Tuning a minibinder against a Devosia response regulator domain

The target is a response regulatory domain-containing protein from an unclassified Devosia, and the sequence used here may be just one domain of it. Its binding site is one face of a helix, plus a neighboring strand and loops.

Target sequence: MTTLAGKHILVLEDEYLLAMEVVDALEELGAVVVGPAHRIDVALGLLDGSRMDAALLDVNIGGLPSTPVAKRLQDLGIPIVYATGYGVQADVAPGSAIIDKPYTLEQMSAALFTAINGR

Starting binder, 64 residues: SREPIETIIALLKKLPEVFKELERAIDYYENEDRSEESLKRVERIIRKIERVIDMIEELLEMLA

Every structure and binding outcome here is computed from modelled interfaces, and none is measured.

The target helix presents Tyr16, Leu17, Met20 and Val23, followed by the acidic Asp24 and Glu27, with Gly35, Pro36 and His38 in a loop alongside. The binder lays two helices against this surface. A script chooses the mutations, and each mutant is built from and compared with the incumbent, the best design so far. Mutations always refer to the binder.

For Lys48→Pro + Glu58→Met, the predicted verdict is strongly unfavorable. In the incumbent, Lys48 forms a salt bridge with target Asp24, and Glu58 hydrogen-bonds to target Tyr16. The mutant has no reliable pose, but both charges are gone, and proline probably disrupts the second helix.

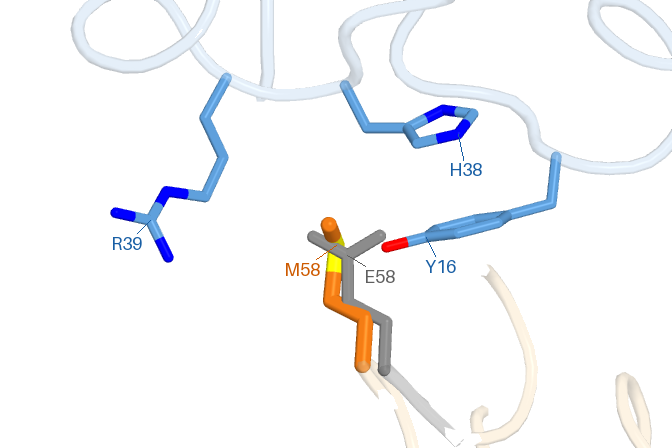
Glu58→Met, overlaid on the incumbent's pose near target Tyr16, His38 and Arg39, with the old side chain gray, the new one orange and target residues blue. The close-ups each come from a single predicted structure, whose polar contacts are dashed; some don't hold up in repeat predictions, and the text doesn't count them.

The binder bearing Glu58→Pro + Leu59→Tyr is predicted to stick far worse than the incumbent. Both original residues rest against target Tyr16. The model cannot place this mutant with confidence; a kinked helix or a crowded tyrosine could be responsible.

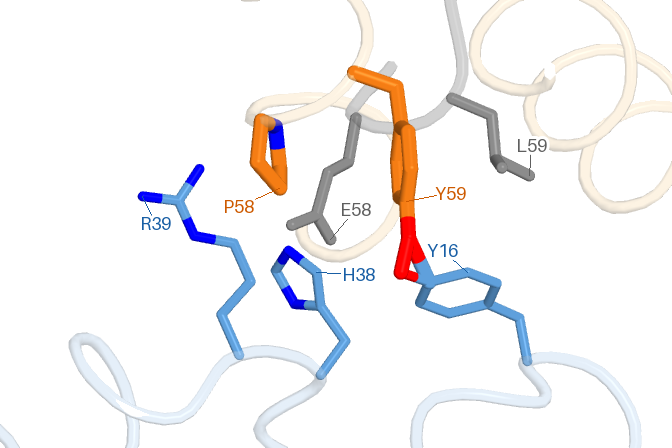
Glu58→Pro + Leu59→Tyr beside target Tyr16, His38 and Arg39.

The model says Ala10→Ser + Arg51→Phe weakens the interface. Ala10 only grazes target Leu17, whereas Arg51 lies against target Val23, pairs with Glu27 and hydrogen-bonds to the Gly35 backbone. Phenylalanine cannot make those polar contacts and its rigid ring may fit poorly, though no dependable pose confirms this.

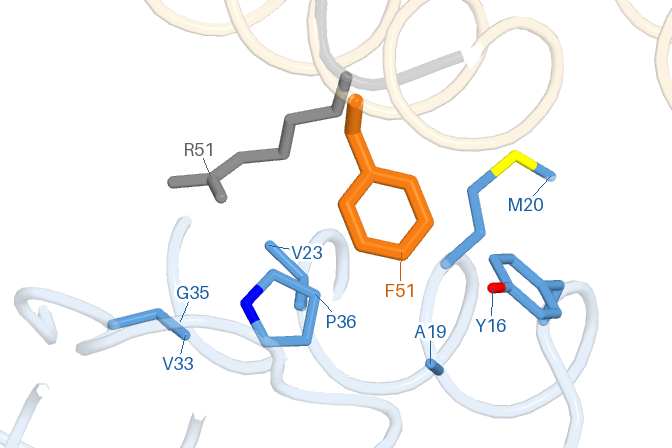
Arg51→Phe, overlaid on the incumbent's pose near target Val23, Gly35 and Pro36.

With Ser1→Trp + Glu58→Arg, the computed verdict is heavily unfavorable. Ser1 had hydrogen-bonded to target Glu15, and Glu58 to Tyr16. The new pose is uncertain, but reversing the charge at 58 could bring repulsion from nearby target Arg39.

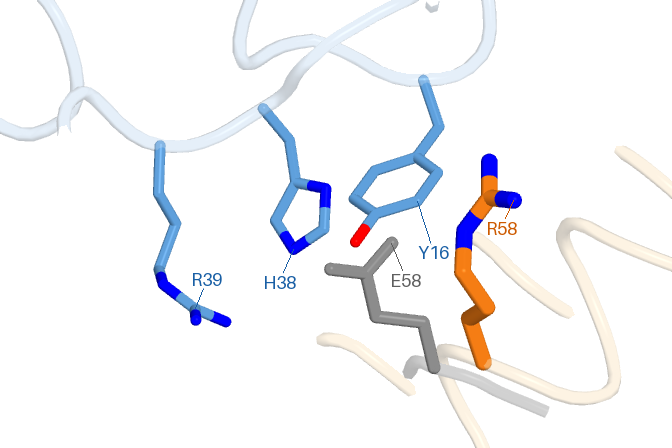
Glu58→Arg near target Tyr16, His38 and Arg39.

The Arg47→Tyr + Lys48→Glu mutant is expected to hold the target much more weakly. Arg47 had merely brushed target Glu27, while Lys48 paired with Asp24. No clear pose emerges, plausibly because an acid now faces an acidic patch.

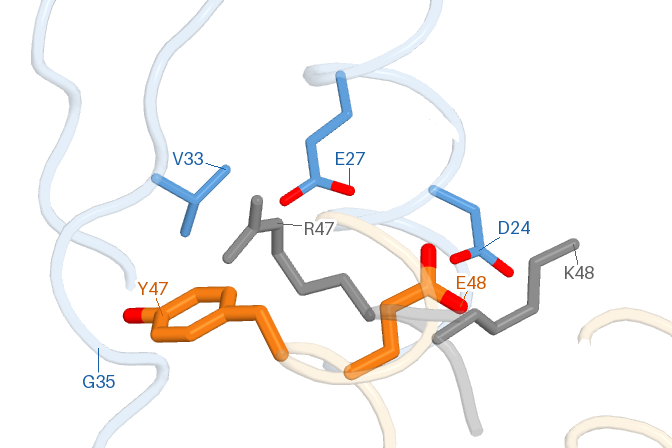
Arg47→Tyr + Lys48→Glu near target Asp24, Glu27 and Gly35.

In the model, Ala10→Leu + Lys14→Thr leaves the interface about as strong as before. Leu10 packs against target Leu17, which alanine hardly reached, and Thr14 keeps the lysine's contact with target Met20. The added packing brings no net gain, so the incumbent stays.

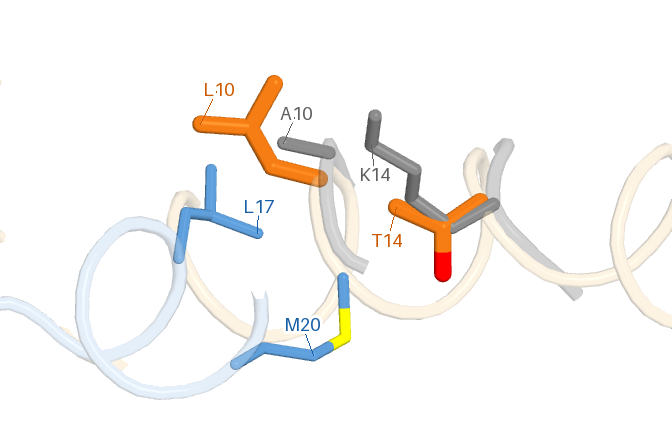
Ala10→Leu + Lys14→Thr beside target Leu17 and Met20.

The prediction for Arg44→Met + Arg51→Gln is sharply unfavorable. These arginines had formed salt bridges with target Glu28 and Glu27, respectively. The mutant's placement is unresolved, but losing two positive charges beside those acids is a reasonable explanation.

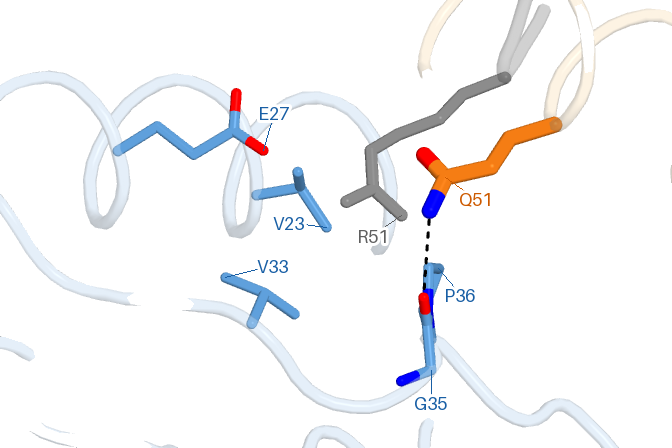
Arg51→Gln near target Val23, Glu27 and Pro36.

A binder carrying Ala10→Val + Leu59→Phe is modelled as sticking far less well. Ala10 sat at the edge of target Leu17, and Leu59 against Tyr16. There is no trustworthy pose to inspect. Valine is a poorer helix former than alanine, and an aromatic ring at 59 may again be too bulky.

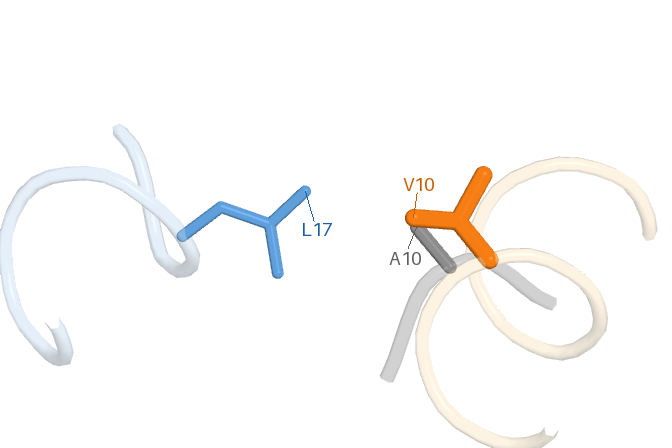
Ala10→Val beside target Leu17.

According to the model, Lys14→Ile + Val52→Leu keeps the interface roughly as it was. Ile14 gives up target Met20 and just skims Leu17, while the longer Leu52 packs onto Met20, as does binder Lys48. The changes seem to cancel, and neither is kept.

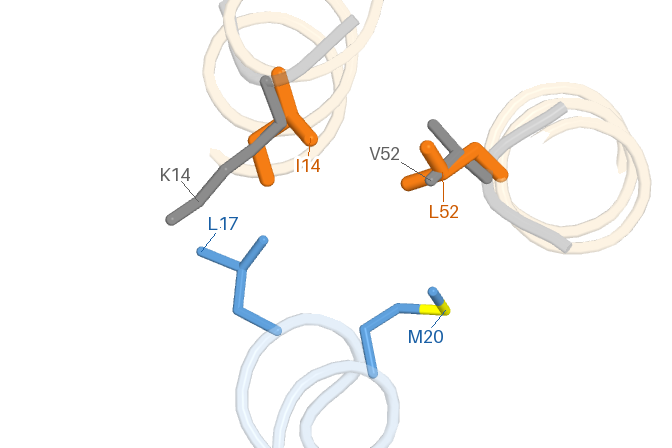
Lys14→Ile + Val52→Leu beside target Leu17 and Met20.

For Tyr28→Lys + Lys40→Glu, the computed verdict is neutral. Neither position makes lasting contact with the target before or after, which probably explains why the charge changes pass unnoticed. The incumbent remains.

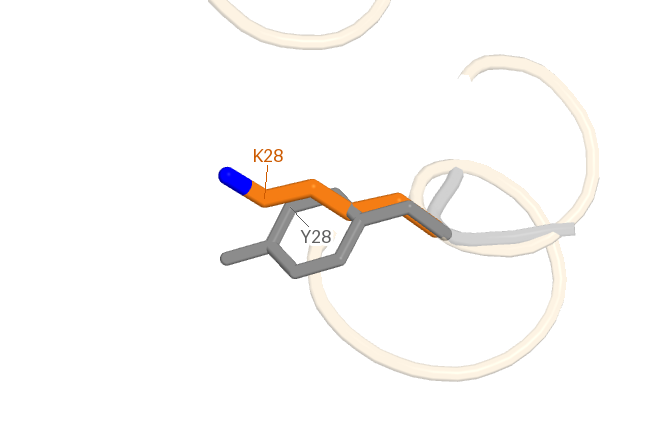
Tyr28→Lys, with no target residue close enough to draw.

The binder with Ser1→Glu + Met55→Tyr is predicted to stick worse. Its pose is unclear, and either change could hurt. Glu1 puts an acid where serine bonded to target Glu15, and Tyr55 puts a stiff ring where flexible methionine fitted against target Tyr16 and Met20.

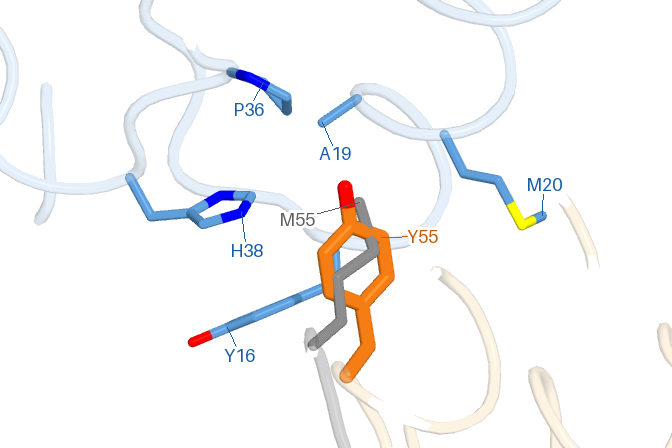
Met55→Tyr near target Tyr16, Ala19, Met20 and His38.

The model says Ile45→Val + Arg51→Ile greatly strengthens the interface. Val45 makes only a glancing contact with target Glu27. Ile51 surrenders the arginine's salt bridge and hydrogen bond but packs against both Val23 and Pro36, a nonpolar patch that seems to suit a compact, branched side chain. Elsewhere, binder Thr7 reaches target Leu17 and binder Lys14 pairs with Asp24, although binder Glu21 also comes near that acid. This mutant becomes the incumbent, carrying both mutations forward.

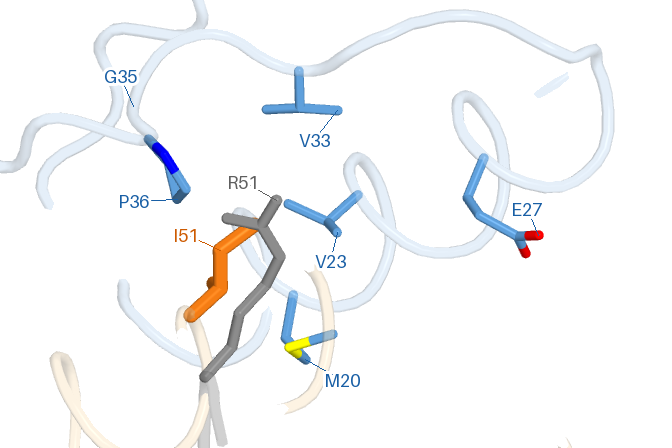
Arg51→Ile near target Val23, Glu27 and Pro36.

The predicted verdict on Arg41→Lys + Arg47→Asn is strongly unfavorable. In the new incumbent, Arg41 pairs with target Glu27 and Arg47 hydrogen-bonds to the Gly35 backbone. Neither replacement keeps a steady contact, and binder Arg44 loses Gly30 and the Glu27 backbone. New contacts with target Tyr16 and His38 apparently cannot compensate.

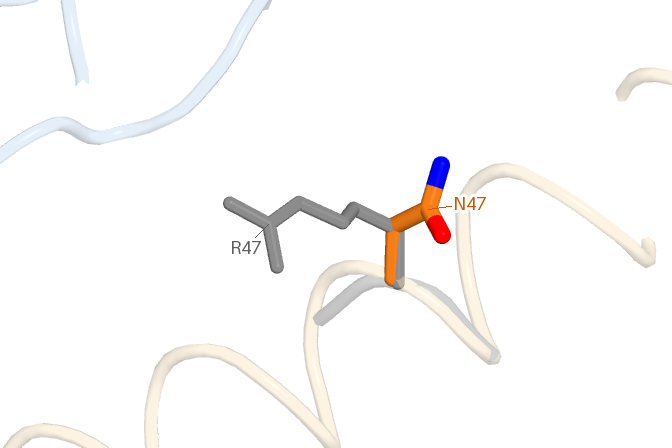
Arg47→Asn, with the old binder overlaid on the new pose and no target residue within drawing range.

The Val45→Arg + Lys48→Arg mutant is expected to bind much less tightly. Lys48 had been lying against target Val23 and bridging both Asp24 and Glu27, with Val45 at the edge of Glu27. No convincing pose appears. Positive charge is retained and even increased, so crowding by two arginines is a possible cause.

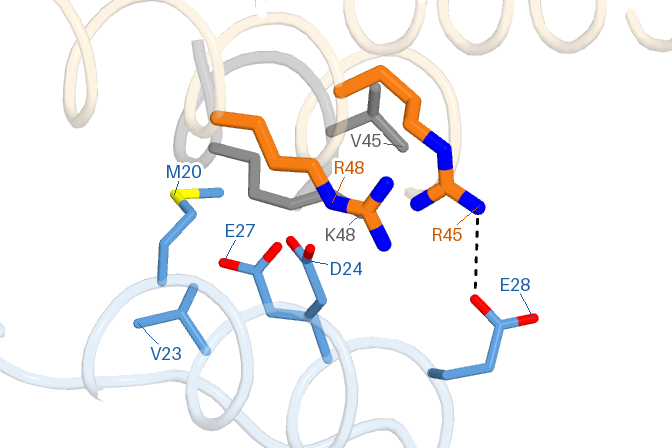
Val45→Arg + Lys48→Arg near target Val23, Asp24 and Glu27.

In the model, Arg47→Thr + Glu58→Asp badly weakens the interface, and the binder shifts. Asp58 keeps the contacts with target Tyr16 and adds a salt bridge to Arg39. Thr47, however, loses the Gly35 hydrogen bond and only grazes target Leu46, while binder Arg44 again lets go of Gly30 and the Glu27 backbone. That repetition suggests Arg47 helps position this end of the helix.

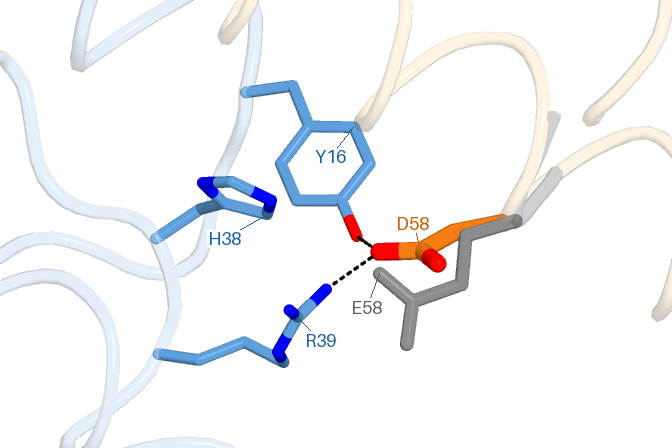
Glu58→Asp near target Tyr16, His38 and Arg39, with the old binder overlaid on the new pose.

For Lys40→Glu + Ile51→Arg, the computed verdict is decidedly unfavorable. Arg51 regains its salt bridge with target Glu27 but loses Pro36. The pose moves, breaking binder Thr7's contact with Leu17 and binder Lys14's with Asp24. Position 40 still makes no steady contact and tolerated glutamate earlier, so isoleucine at 51 probably drove the earlier gain.

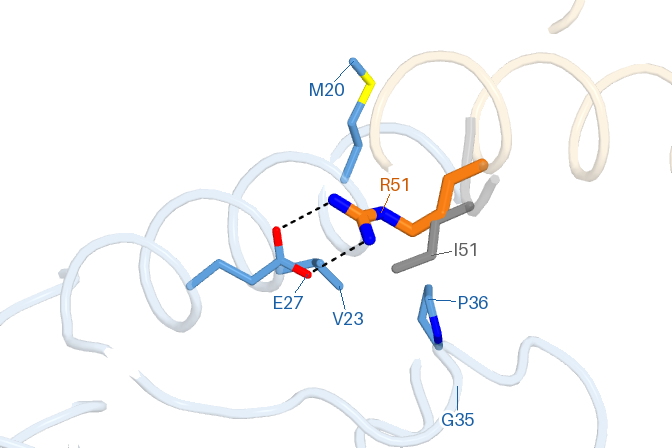
Ile51→Arg near target Val23, Glu27 and Pro36.

The binder bearing Lys14→Gln + Arg47→Ile is predicted to stick far worse, and its pose cannot be pinned down. Glutamine lacks the charge that paired with target Asp24, and isoleucine's side chain cannot hydrogen-bond to Gly35. Position 14 accepted neutral residues before, but it had no salt bridge then, so either mutation could matter.

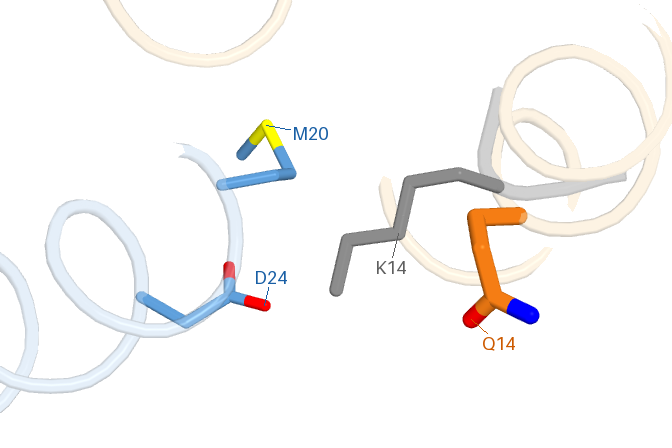
Lys14→Gln, overlaid on the incumbent's pose near target Met20 and Asp24.

The model says Arg41→Phe + Arg44→Thr weakens the interface severely. Phe41 scarcely reaches target Glu27, its former salt-bridge partner. Thr44 packs against Glu27 without the arginine's backbone hydrogen bond or Gly30 contact. Binder Lys48 and Ile51 also slip off target Val23, suggesting that the arginines support the packing further along.

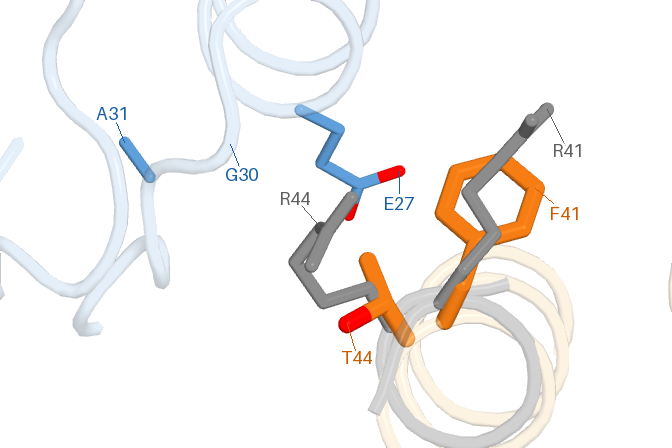
Arg41→Phe + Arg44→Thr near target Glu27, Gly30 and Ala31.

For Arg41→Lys + Met62→Gln, the predicted verdict is favorable. Lys41 keeps the salt bridge to target Glu27 and now packs against it, and binder Arg44 gains both interactions too. Gln62, like methionine, only brushes target Tyr16. The contacts point toward position 41, though neither mutation is tested alone, and they make Asn47 the likelier culprit in the earlier Lys41 mutant. Both mutations are kept.

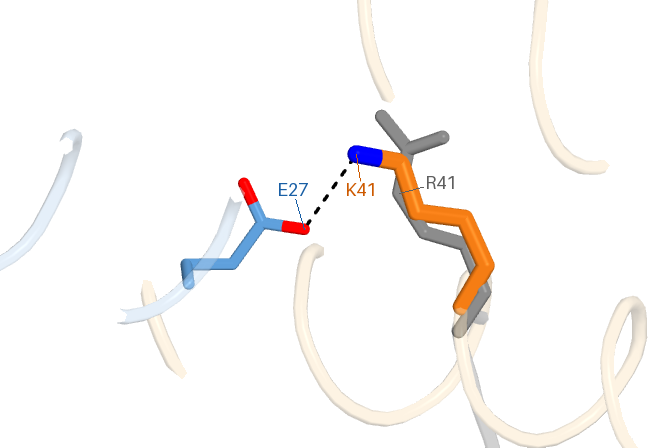
Arg41→Lys beside target Glu27.

The best design overall carries Arg41→Lys + Ile45→Val + Arg51→Ile + Met62→Gln. It has a confidently modelled interface and is predicted to bind far better than the start.

Final sequence: SREPIETIIALLKKLPEVFKELERAIDYYENEDRSEESLKKVERVIRKIEIVIDMIEELLEQLA

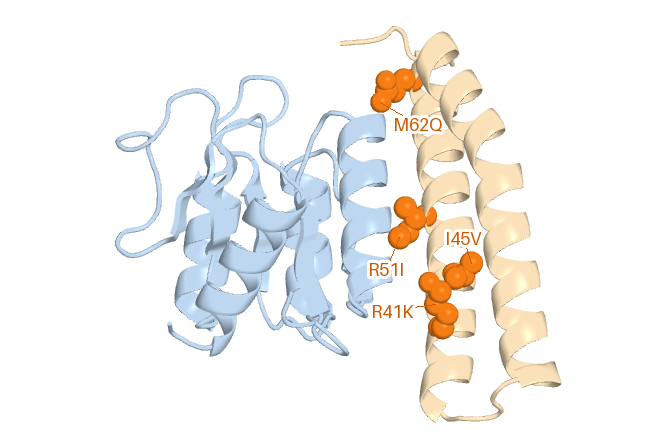
The whole final complex, with the target pale blue, the binder pale orange and side chains that differ from the start as orange spheres.

The predictions favor a binder that covers the target's nonpolar surface and meets its acids with positive charge. That means a compact aliphatic side chain at binder position 51, over target Val23 and Pro36, with Val52, Met55 and Leu59 covering target Met20 and Tyr16, and Glu58 hydrogen-bonding to Tyr16. On the first helix, Thr7, Ala10 and Leu11 cover target Leu17. Binder Lys14 and Lys48 pair with target Asp24, while Lys41, Arg44 and Lys48 surround Glu27. Position 47 appears to need arginine's long reach to the Gly35 backbone.

Because mutations came in pairs, individual blame is tentative. Still, the predictions argue against proline in the second helix, aromatic rings at 51, 55 or 59, an acid at 48, and stripping positive charge from around target Glu27. Position 51 is the exception, where close packing appears to be worth more than a salt bridge.